The target is the biotin carboxyl carrier protein of acetyl-CoA carboxylase from Streptosporangiales, or possibly one domain of it. The site is a patch of strands and adjoining loops where hydrophobic and charged side chains lie side by side.

Target sequence: MHDPATDWRERLRALREEIGGLVADLPGPVAALTVRVGDCSLEIAWGPPSAASERAAPPRDAPSETERDGDLRVCTAPLVGTFYVAPGPGEPPFVRVGDRVEKGQAVGVVEAMKLMNRVVAECSGEVVEVRAADGTPVEFGQELVFLRPDGGPEAGGA

The binder is a 123-residue nanobody that starts as: QVQLVETGGGLVQAGGSLRLSCVASGGSLEDHIVGWFRQAPGKERDFVAGIRSGTGITYYQDSVKGRFTISRDNAKNTVYLQMNSLKPEDTAVYYCKAVPTRLRGRDRLPDVWGRGTLVTVSS

Predicted starting complex, target first:
């Protein structure tokens, strides 16, 4: 939205097209929408953030459903940005499903505003899923990589 | 489960400092990534800073880097946002969000938001 024109008609047309597209695509509840085009802005309140939808359905990919699903740790996006699985174009991914990782090992990056932010393993363990796709936008807290911990909590205890 | 309450918002003059607190109850933040967000009038809710409570690794939006510091106190189950060199464009409602990093099975864990605290920076 907002485009270089300062003409209120162009700003209004852009806002109308965005609203028209959103209305046509509305599948259910909405969160707040704030649209700003130059010095023109529109606020629409619609459903909450995706918290409610996160418990709506289990994963539908070919899961390892016979495994210890109760023992997973999730490497989540530490900020809003674009997720990449590799340090650069054409380079091998930081991790693949089945790889062992150590706590603190890089498993991906999230680029935000020219800053590359490493996503690190929360624990030592095995990569069981890379859920986020390379080069896609991600939100703070979005699930990126799932790990099965080597020892879990009992590794430190008696 | 975890519930979050933000405190420390208020009116402050430009160039001043303010410290926000995000106090958690009903569970520990140790296995969470915690973030501060802000929403100015007429704008989207924007990420400001984040911290992985377990490792202490921090992340910042470029516009606040060098001025804001996120930190944690695990004993108080609290995450702080120290805001220095405040500018009028920092005026917003600031929200705290926590996302668990430990799952039981494939179930999604709910994101938890605080209700927000207003920060107004006057010129």
């Amino acid at each position: 939205m907002h485009d270089p024109a300062t003409d209120w008609r162009e700003r209004l047309r852009a806002l109308r097209e965005e609203i028209g597209g959103l209305v046509a695509d509305l599948p259910g509840p909405v969160a707040a929408l704030t649209v700003r085009v130059g010095d023109c802005s529109l606020e629409i309140a619609w459903g909450p953030p995706s918290a409610a939808s996160e418990r709506a359905a289990p994963p539908r990919d070919a899961p390892s459903e016979t495994e210890r699903d109760g023992d997973l740790r999730v490497c989540t996006a530490p900020l809003v940005g674009t997720f990449y699985v590799a340090p650069g174009p054409g380079e091998p991914p930081f991790v693949r499903v089945g790889d062992r990782v150590e706590k603190g090992q890089a498993v991906g990056v999230v680029e935000a505003m020219k800053l590359m932010n490493r996503v690190v393993a929360e624990c030592s363990g095995e990569v069981v899923e890379v859920r986020a796709a390379d080069g896609t936008p991600v939100e703070f807290g979005q699930e990126l990589v799932f790990l099965r911990p080597d020892g879990g909590p009992e590794a430190g205890g008696a | 489960q975890v519930q979050l309450v933000e405190t420390g918002g208020g009116l402050v003059q430009a160039g001043g400092s303010l410290r926000l607190s995000c106090v958690a109850s009903g569970g520990s933040l140790e296995d969470h990534i915690v973030g501060w967000f802000r929403q100015a009038p007429g704008k989207e809710r924007d990420f400001v800073a984040g911290i992985r409570s377990g490792t202490g690794i921090t992340y910042y939006q470029d516009s606040v880097k060098g001025r804001f510091t996120i930190s944690r106190d695990n004993a108080k189950n609290t995450v702080y946002l120290q805001m220095n060199s405040l500018k009028p464009e920092d005026t917003a409602v600031y929200y705290c969000k926590a996302v668990p990093t430990r799952l039981r099975g494939r179930d999604r864990l709910p994101d938890v938001w605080g209700r927000g605290t207003l920060v107004t920076v006057s010129s």

Numbering is sequential along each chain and follows no antibody scheme. All structures and binding effects here are computed, not measured.

At the start, binder residues I33, F37, F47, K97 and V99 surround target F140, while CDR3 makes backbone hydrogen bonds with target D69, L72 and V74. Each mutant is built on, and compared with, the best design so far, called the template.

## Mutant 1: I57G/G105V/R106K

Binder I57 in CDR2 grazes target V120. In CDR3, G105 shares a backbone hydrogen bond with target D69, and R106 forms salt bridges with target D69 and E129.

With I57G/G105V/R106K, the nanobody is predicted to be a poorer binder than the template. It has no reliable placement, so its contacts are unknown. Valine may restrict a turn that glycine allows, and lysine may span two carboxylates less well than arginine. The starting design remains the template.

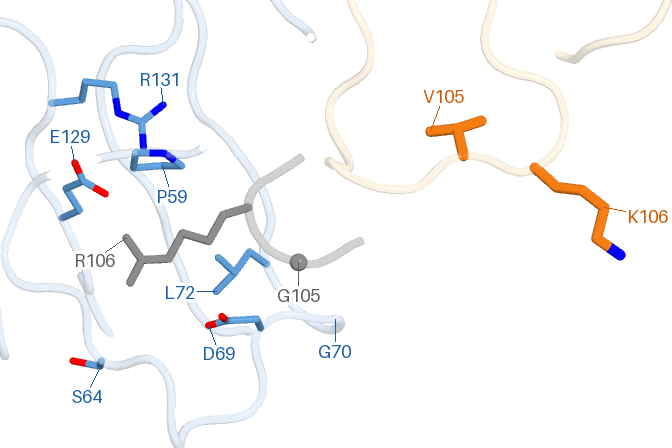
R106K and G105V near target D69, E129 and R131, with old side chains gray, new ones orange and target residues blue. Throughout, dashed lines are the polar contacts of just the one model drawn; the text goes by what most predictions agree on, which may be fewer bonds.

## Mutant 2: I33A/R52V/R104S

Binder I33 in CDR1 rests against target P78 and F140, R52 in CDR2 pairs with target E122, and R104 in CDR3 brushes target D69 and G70.

When I33A/R52V/R104S is introduced into the template, predicted binding improves greatly. The nanobody shifts: A33 only skims target T76 and F140, V52 lies against target E122, and S104 stays peripheral. The backbone of binder G54 gains hydrogen bonds to target K103 and E122, and binder T55 meets K103, while binder T101 leaves E122. Smaller side chains may let CDR2 settle closer, outweighing the lost salt bridge, though no single edit can be credited. All three carry forward.

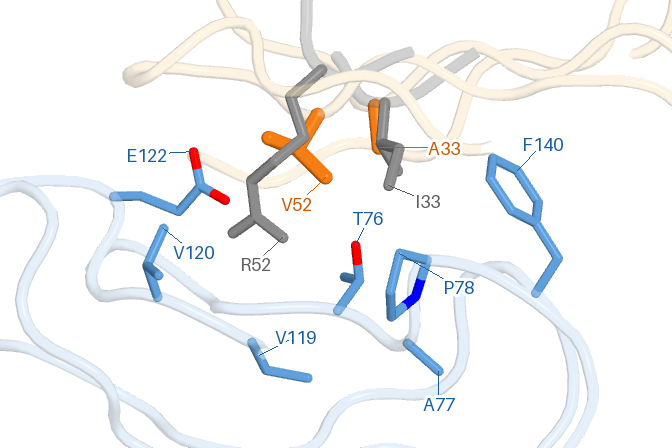
R52V and I33A beside target T76, P78, E122 and F140.

## Mutant 3: G35M/S53E/L103I

Binder G35 and S53 lightly touch target F140 and E122, respectively. Binder L103 bonds backbone to backbone with target L72 and leans on target V74 and F146.

Swapped into the template, G35M/S53E/L103I severely impairs predicted binding, and no dependable complex emerges. Methionine may crowd the space around target F140, and glutamate may be repelled by target E122. The edits are dropped.

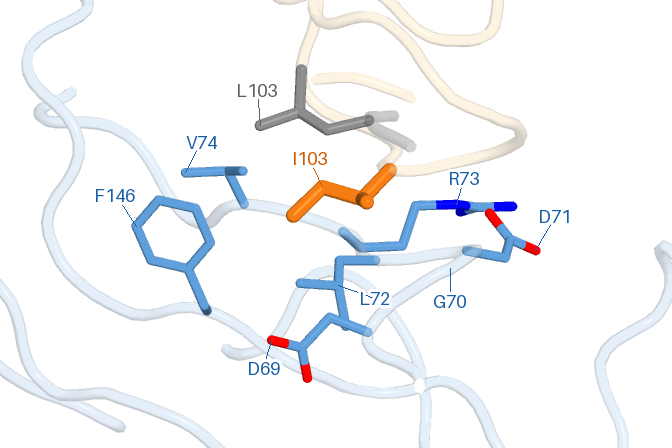
L103I among target L72, V74 and F146.

## Mutant 4: Y59I/K97F/R108H

Binder Y59 in CDR2 lies against target P78 and N117 and hydrogen-bonds to the backbone of target R118. In CDR3, K97 contacts target F140, and R108 forms a salt bridge with target E143.

By the model's reckoning, this mutant is a far weaker binder than the template. Its position on the target is uncertain. Isoleucine cannot supply tyrosine's hydrogen bond, and a short, mostly neutral histidine probably replaces arginine poorly.

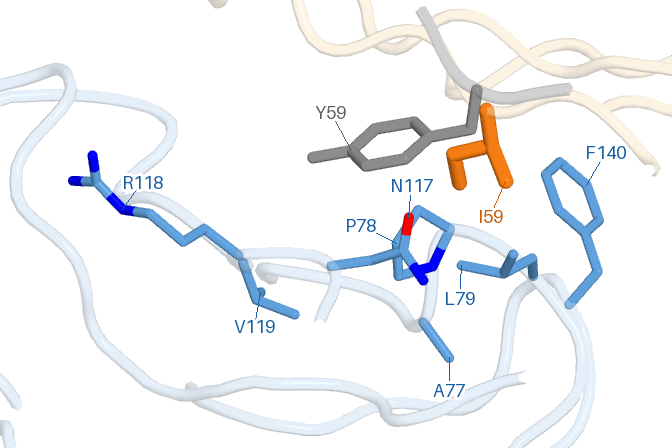
Y59I next to target P78, N117 and R118.

## Mutant 5: T55K/T101K/R108K

Binder T55 sits against target K103 and V120, binder T101 pairs its backbone with that of target V74, and binder R108 bridges to target E143.

T55K/T101K/R108K is expected to make a much poorer binder than the template. K101 keeps the backbone bond and adds a salt bridge to target E122, but K55 faces the like charge of target K103, and K108 hardly reaches E143. Binder G54 loses both hydrogen bonds, and binder V52 leaves E122. The new ion pair apparently cannot make up for a loosened CDR2.

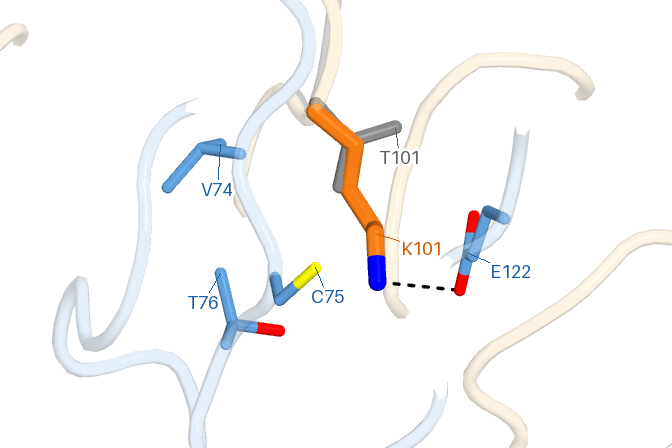
T101K with target V74, T76 and E122.

## Mutant 6: V99L/S104L/R106W

Within CDR3, V99 contacts target G141, S104 skims target D69 and G70, and R106 pairs with target E129 while resting on target F146.

When V99L/S104L/R106W enters the template, computed binding declines sharply. The model finds no convincing pose. Tryptophan removes the charge that complements E129, and three larger side chains may be more than this loop can fit against the target.

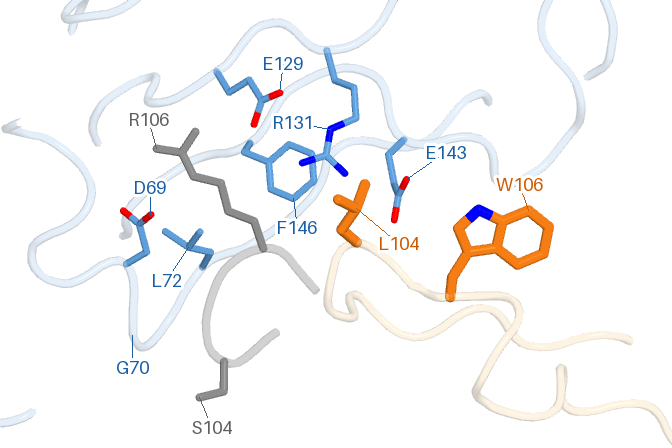
R106W and S104L near target D69, G70, E129 and F146.

## Mutant 7: K97A/S104R

Binder K97 lies along target F140, and binder S104 makes only glancing contact with target D69 and G70.

Swapped into the template, K97A/S104R impairs modelled binding. A97 scarcely reaches F140, and R104 merely brushes target T66, G70 and D71. Binder G105 loses its backbone bond to D69, and binder R106 comes near the like charge of target R148. Thinner cover over F140 is a plausible cost, with no salt bridge from the restored arginine to offset it.

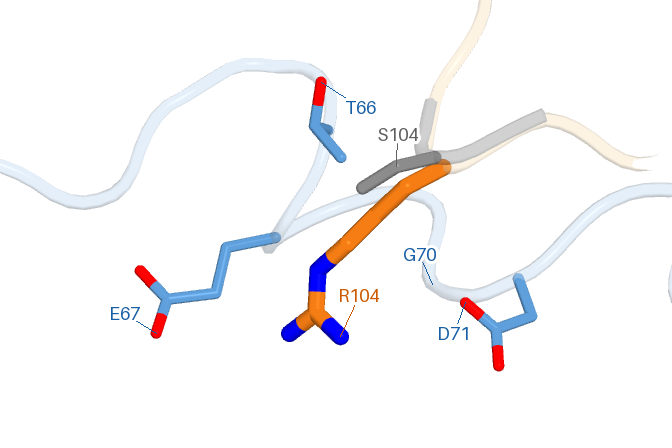
S104R alongside target T66, G70 and D71.

## Mutant 8: S53D/R102I/R108E

Binder S53 is at the edge of target E122. Binder R102 pairs with target D71 but presses on the positive target R73, and binder R108 pairs with target E143.

By the model's reckoning, S53D/R102I/R108E binds far more weakly than the template. The pose moves, with D53 close to E122 and E108 close to E143, both like-charge pairs. I102 touches D71 and R73, and binder D62 reaches target M113. Repulsion at the two new carboxylates seems the likeliest cause.

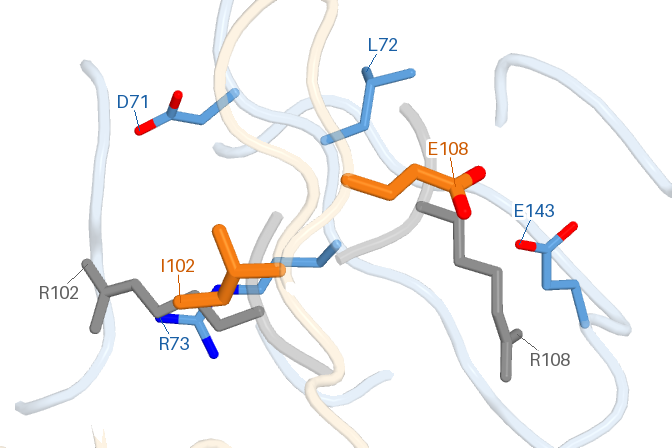
R102I and R108E with target D71, R73 and E143.

## Mutant 9: I57M/Y59K/T101L

Binder I57 rests on target V120, binder Y59 engages target P78, N117 and R118, and binder T101 bonds through its backbone to target V74.

With I57M/Y59K/T101L, the prediction is a much poorer binder than the template. No trustworthy contacts can be read. A flexible lysine probably cannot replace the flat tyrosine ring against P78, although the other edits may contribute.

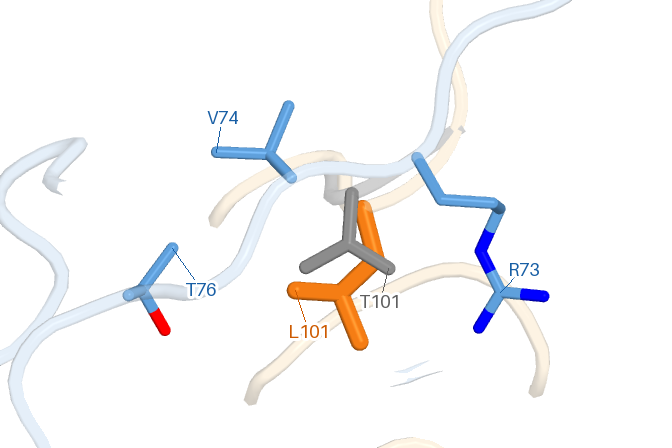
T101L beside target R73, V74 and T76.

## Mutant 10: Y59M/G105N/R106N

Binder Y59 covers target P78 and N117. In CDR3, G105 makes backbone bonds with target D69 and G70, and R106 engages target E129 and F146.

When Y59M/G105N/R106N is introduced into the template, predicted binding falls steeply, and the binding mode is unresolved. Methionine has no hydroxyl for the backbone of target R118, and asparagine has no charge for E129, so two separate anchors may weaken together.

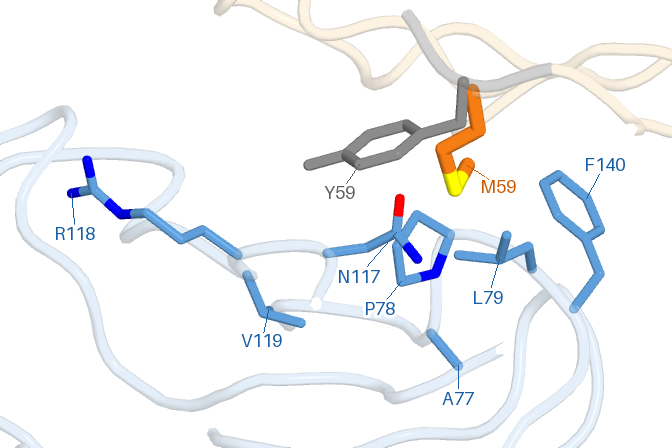
Y59M near target P78, N117 and R118.

## Mutant 11: G54D/I57S/L103P

The backbone of binder G54 bonds to target K103 and E122, and binder I57 covers target V120. Binder L103 pairs with the backbone of target L72 and touches target V74 and F146.

Placed in the template, G54D/I57S/L103P greatly impairs computed binding and leaves no credible pose. Proline lacks an amide hydrogen and could disrupt the backbone pairing, while aspartate brings negative charge toward E122.

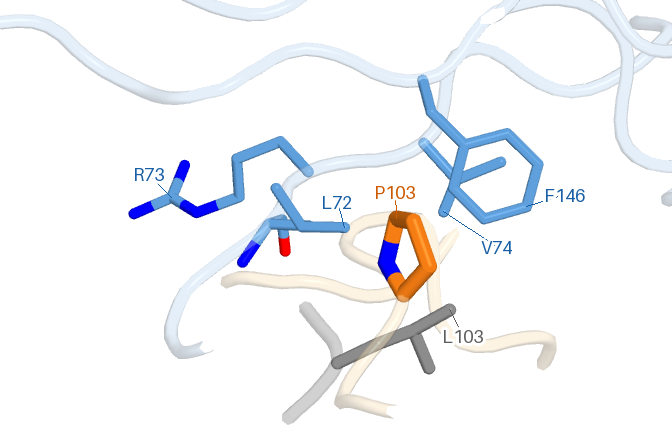
L103P against target L72, V74 and F146.

## Mutant 12: Y59W/R108F

Binder Y59 fits against target P78 and N117 and bonds to target R118. Binder R108 holds its salt bridge with target E143.

The model rates Y59W/R108F a far weaker binder than the template and cannot place it reliably. Phenylalanine gives up the ion pair, and tryptophan, though aromatic, may be too large or present its hydrogen-bond donor in an unsuitable direction.

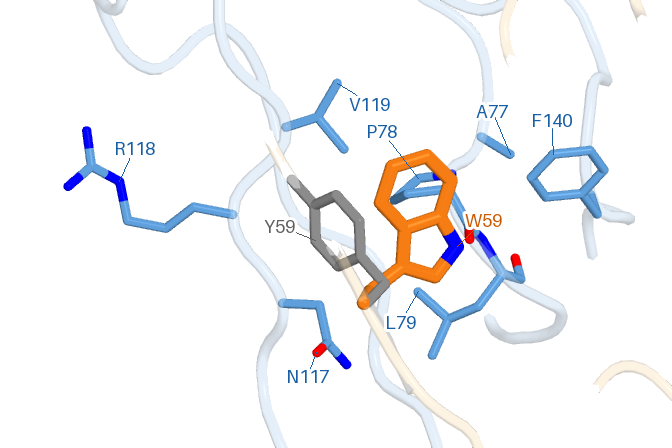
Y59W beside target P78, N117 and R118.

## Mutant 13: T55M/Y59F/R102Y

Binder T55 touches target K103 and V120, binder Y59 bonds to the backbone of target R118, and binder R102 contacts target D71 and R73.

T55M/Y59F/R102Y is predicted to give a much poorer binder than the template. The arrangement of the complex is uncertain. Phenylalanine keeps the ring but loses the hydroxyl, which suggests that the bond to R118 matters, though a long methionine at position 55 could equally be responsible.

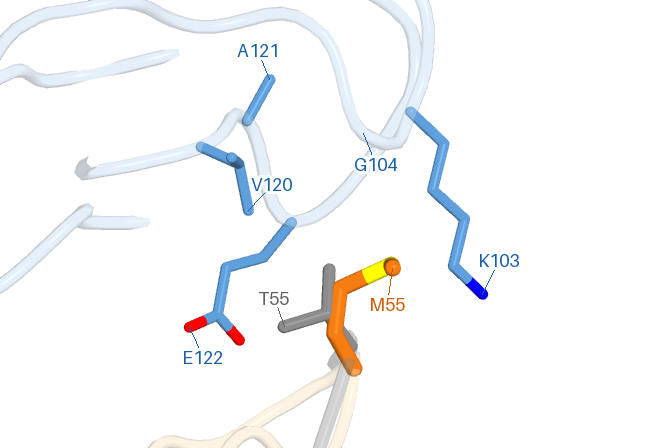
T55M among target K103, V120 and E122.

## Mutant 14: R102L/L103V

Binder R102 has a salt bridge to target D71 but also lies against the like-charged target R73. Binder L103 bonds to the backbone of target L72 and contacts target V74 and F146.

When R102L/L103V is introduced into the template, predicted binding improves. L102 rests on R73 without repulsion, and V103 keeps the backbone bond but gives up the side-chain contacts. Binder D31 gains a salt bridge with R73, and binder R106 gains contact with target V128 and a backbone hydrogen bond to target R131. Binder G105 loses its backbone bonds, and binder R108 no longer leans on target E143.

Relieving repulsion at R73 may explain the gain, though neither edit is tested alone. The similar R102I in mutant 8 was perhaps masked by its acidic companions. Both edits carry forward.

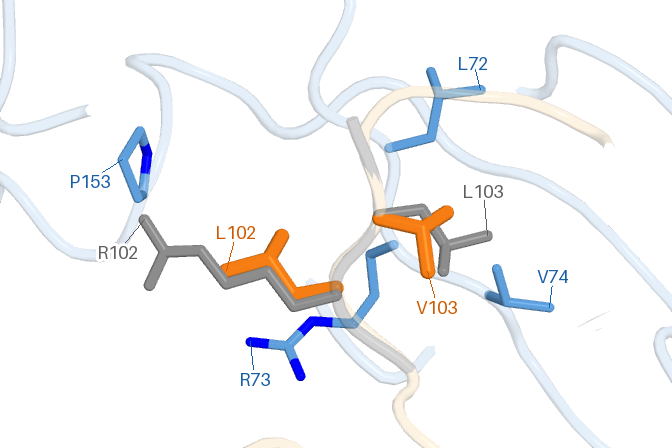
L103V and R102L along target L72, R73 and V74.

## Mutant 15: G54E/L109A/D111S

Binder G54 bonds through its backbone to target K103 and E122. In CDR3, L109 lies on target V74 and E143, with a backbone bond to the latter, while D111 has no lasting target contact.

Swapped into the template, G54E/L109A/D111S impairs predicted binding. E54 keeps the E122 bond and gains a salt bridge with target R73 but loses the K103 bond, and A109 only grazes E143. Binder K97 slips off target F140, and binder R106 loses target E129 and F146. Removing the leucine may deprive CDR3 of support.

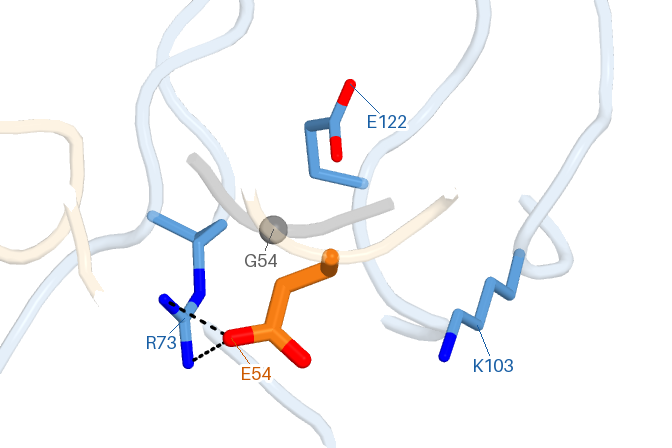
G54E with target R73, K103 and E122.

## Mutant 16: D31Q/G50T/I57L

Binder D31 in CDR1 pairs with target R73. In CDR2, G50 and I57 just reach target F140 and V120, respectively.

By the model's reckoning, D31Q/G50T/I57L is a weaker binder than the template. T50 bonds to the backbone of target P78 and touches F140, and L57 settles on V120. However, Q31 has no salt bridge, binder F47 leaves F140, and binder R106 loses target V128 and R131. The added contacts seem to come at the expense of more useful ones.

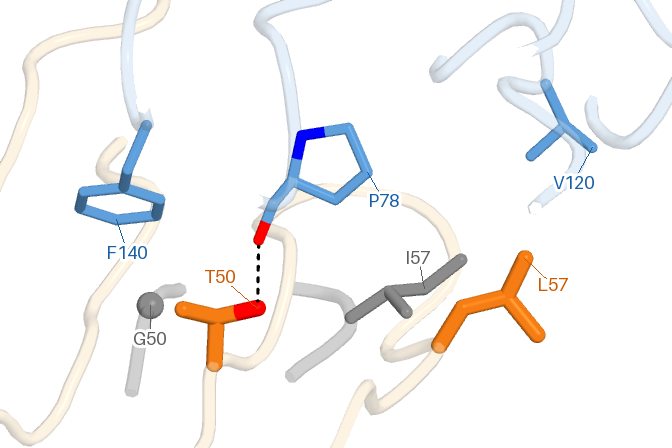
G50T and I57L near target P78, V120 and F140.

## Mutant 17: V52Q/I57D/P100G

Binder V52 rests on target E122, binder I57 skims target V120, and P100 in CDR3 makes no consistent target contact.

With V52Q/I57D/P100G, the nanobody is expected to bind less well than the template. Q52 bonds to the backbone of target T76 and touches target P78, while D57 and G100 merely brush target V120 and V74. Binder R106 loses target V128, E129 and R131. The local contacts do not explain the decline, but replacing proline with glycine may loosen CDR3.

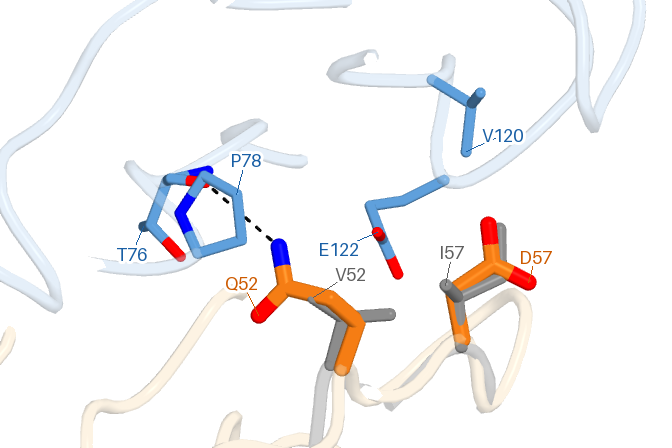
V52Q and I57D beside target T76, P78, V120 and E122.

## Mutant 18: G35F/T55M/K97L

Binder G35 borders target F140, and binder K97 both lies against F140 and bonds to its backbone. Binder T55 nestles among target K103, V120 and E122, hydrogen-bonding to E122.

When G35F/T55M/K97L enters the template, modelled binding drops sharply, with no dependable pose. Phenylalanine may crowd F140, and neither methionine nor leucine can reproduce the side-chain hydrogen bonds of the residues they replace. The template is unchanged.

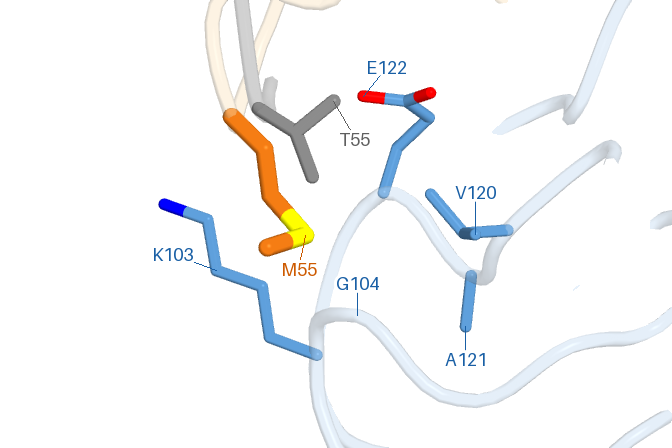
T55M next to target K103, V120 and E122.

## The best design and what the target favors

The best design is mutant 14, which carries I33A/R52V/R102L/L103V/R104S. It is predicted to bind far better than the start, and its interface is modelled with confidence.

Final sequence: QVQLVETGGGLVQAGGSLRLSCVASGGSLEDHAVGWFRQAPGKERDFVAGIVSGTGITYYQDSVKGRFTISRDNAKNTVYLQMNSLKPEDTAVYYCKAVPTLVSGRDRLPDVWGRGTLVTVSS

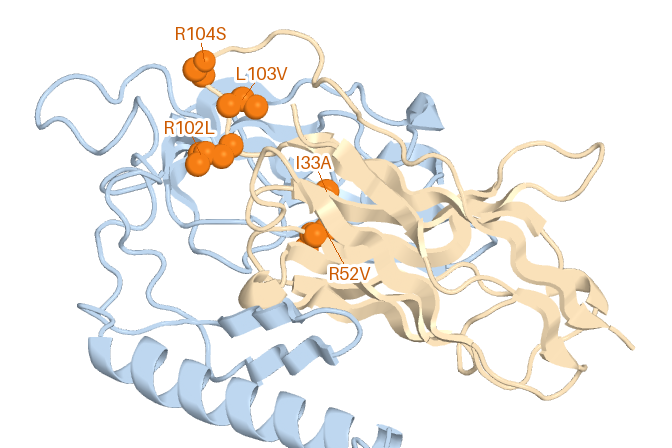
The whole final complex, with the target pale blue, the binder pale orange and side chains that differ from the start as orange spheres.

The predictions favor a binder that holds three neighboring regions, although edits always come in groups, so preferences at single positions are inferences. The first is target F140, enclosed by the aromatic framework residues F37 and F47 and by binder K97, which offers both a long aliphatic chain and a hydrogen-bond donor. Nearby, binder Y59 sets a ring against target P78 and bonds to target R118. Every mutant that replaces it fares far worse.

The second is the patch of target K103, V120 and E122. It appears to suit compact binder residues: V52, G54 and the hydrogen-bonding T55, accompanied by a small A33.

The third is the target strand around L72 and V74, which pairs with the backbones of binder V103 and T101. Here the predictions favor neutral binder L102 and acidic D31 beside target R73, binder R106 reaching target E129, and hydrophobic binder L109 over V74.

They argue against bulk at binder positions 35 and 55, positive charge facing target K103, acidic residues at binder positions 53 and 108 facing target E122 and E143, and proline in the paired stretch of CDR3. An added salt bridge or hydrogen bond brings no predicted gain in the mutants where these anchors give way.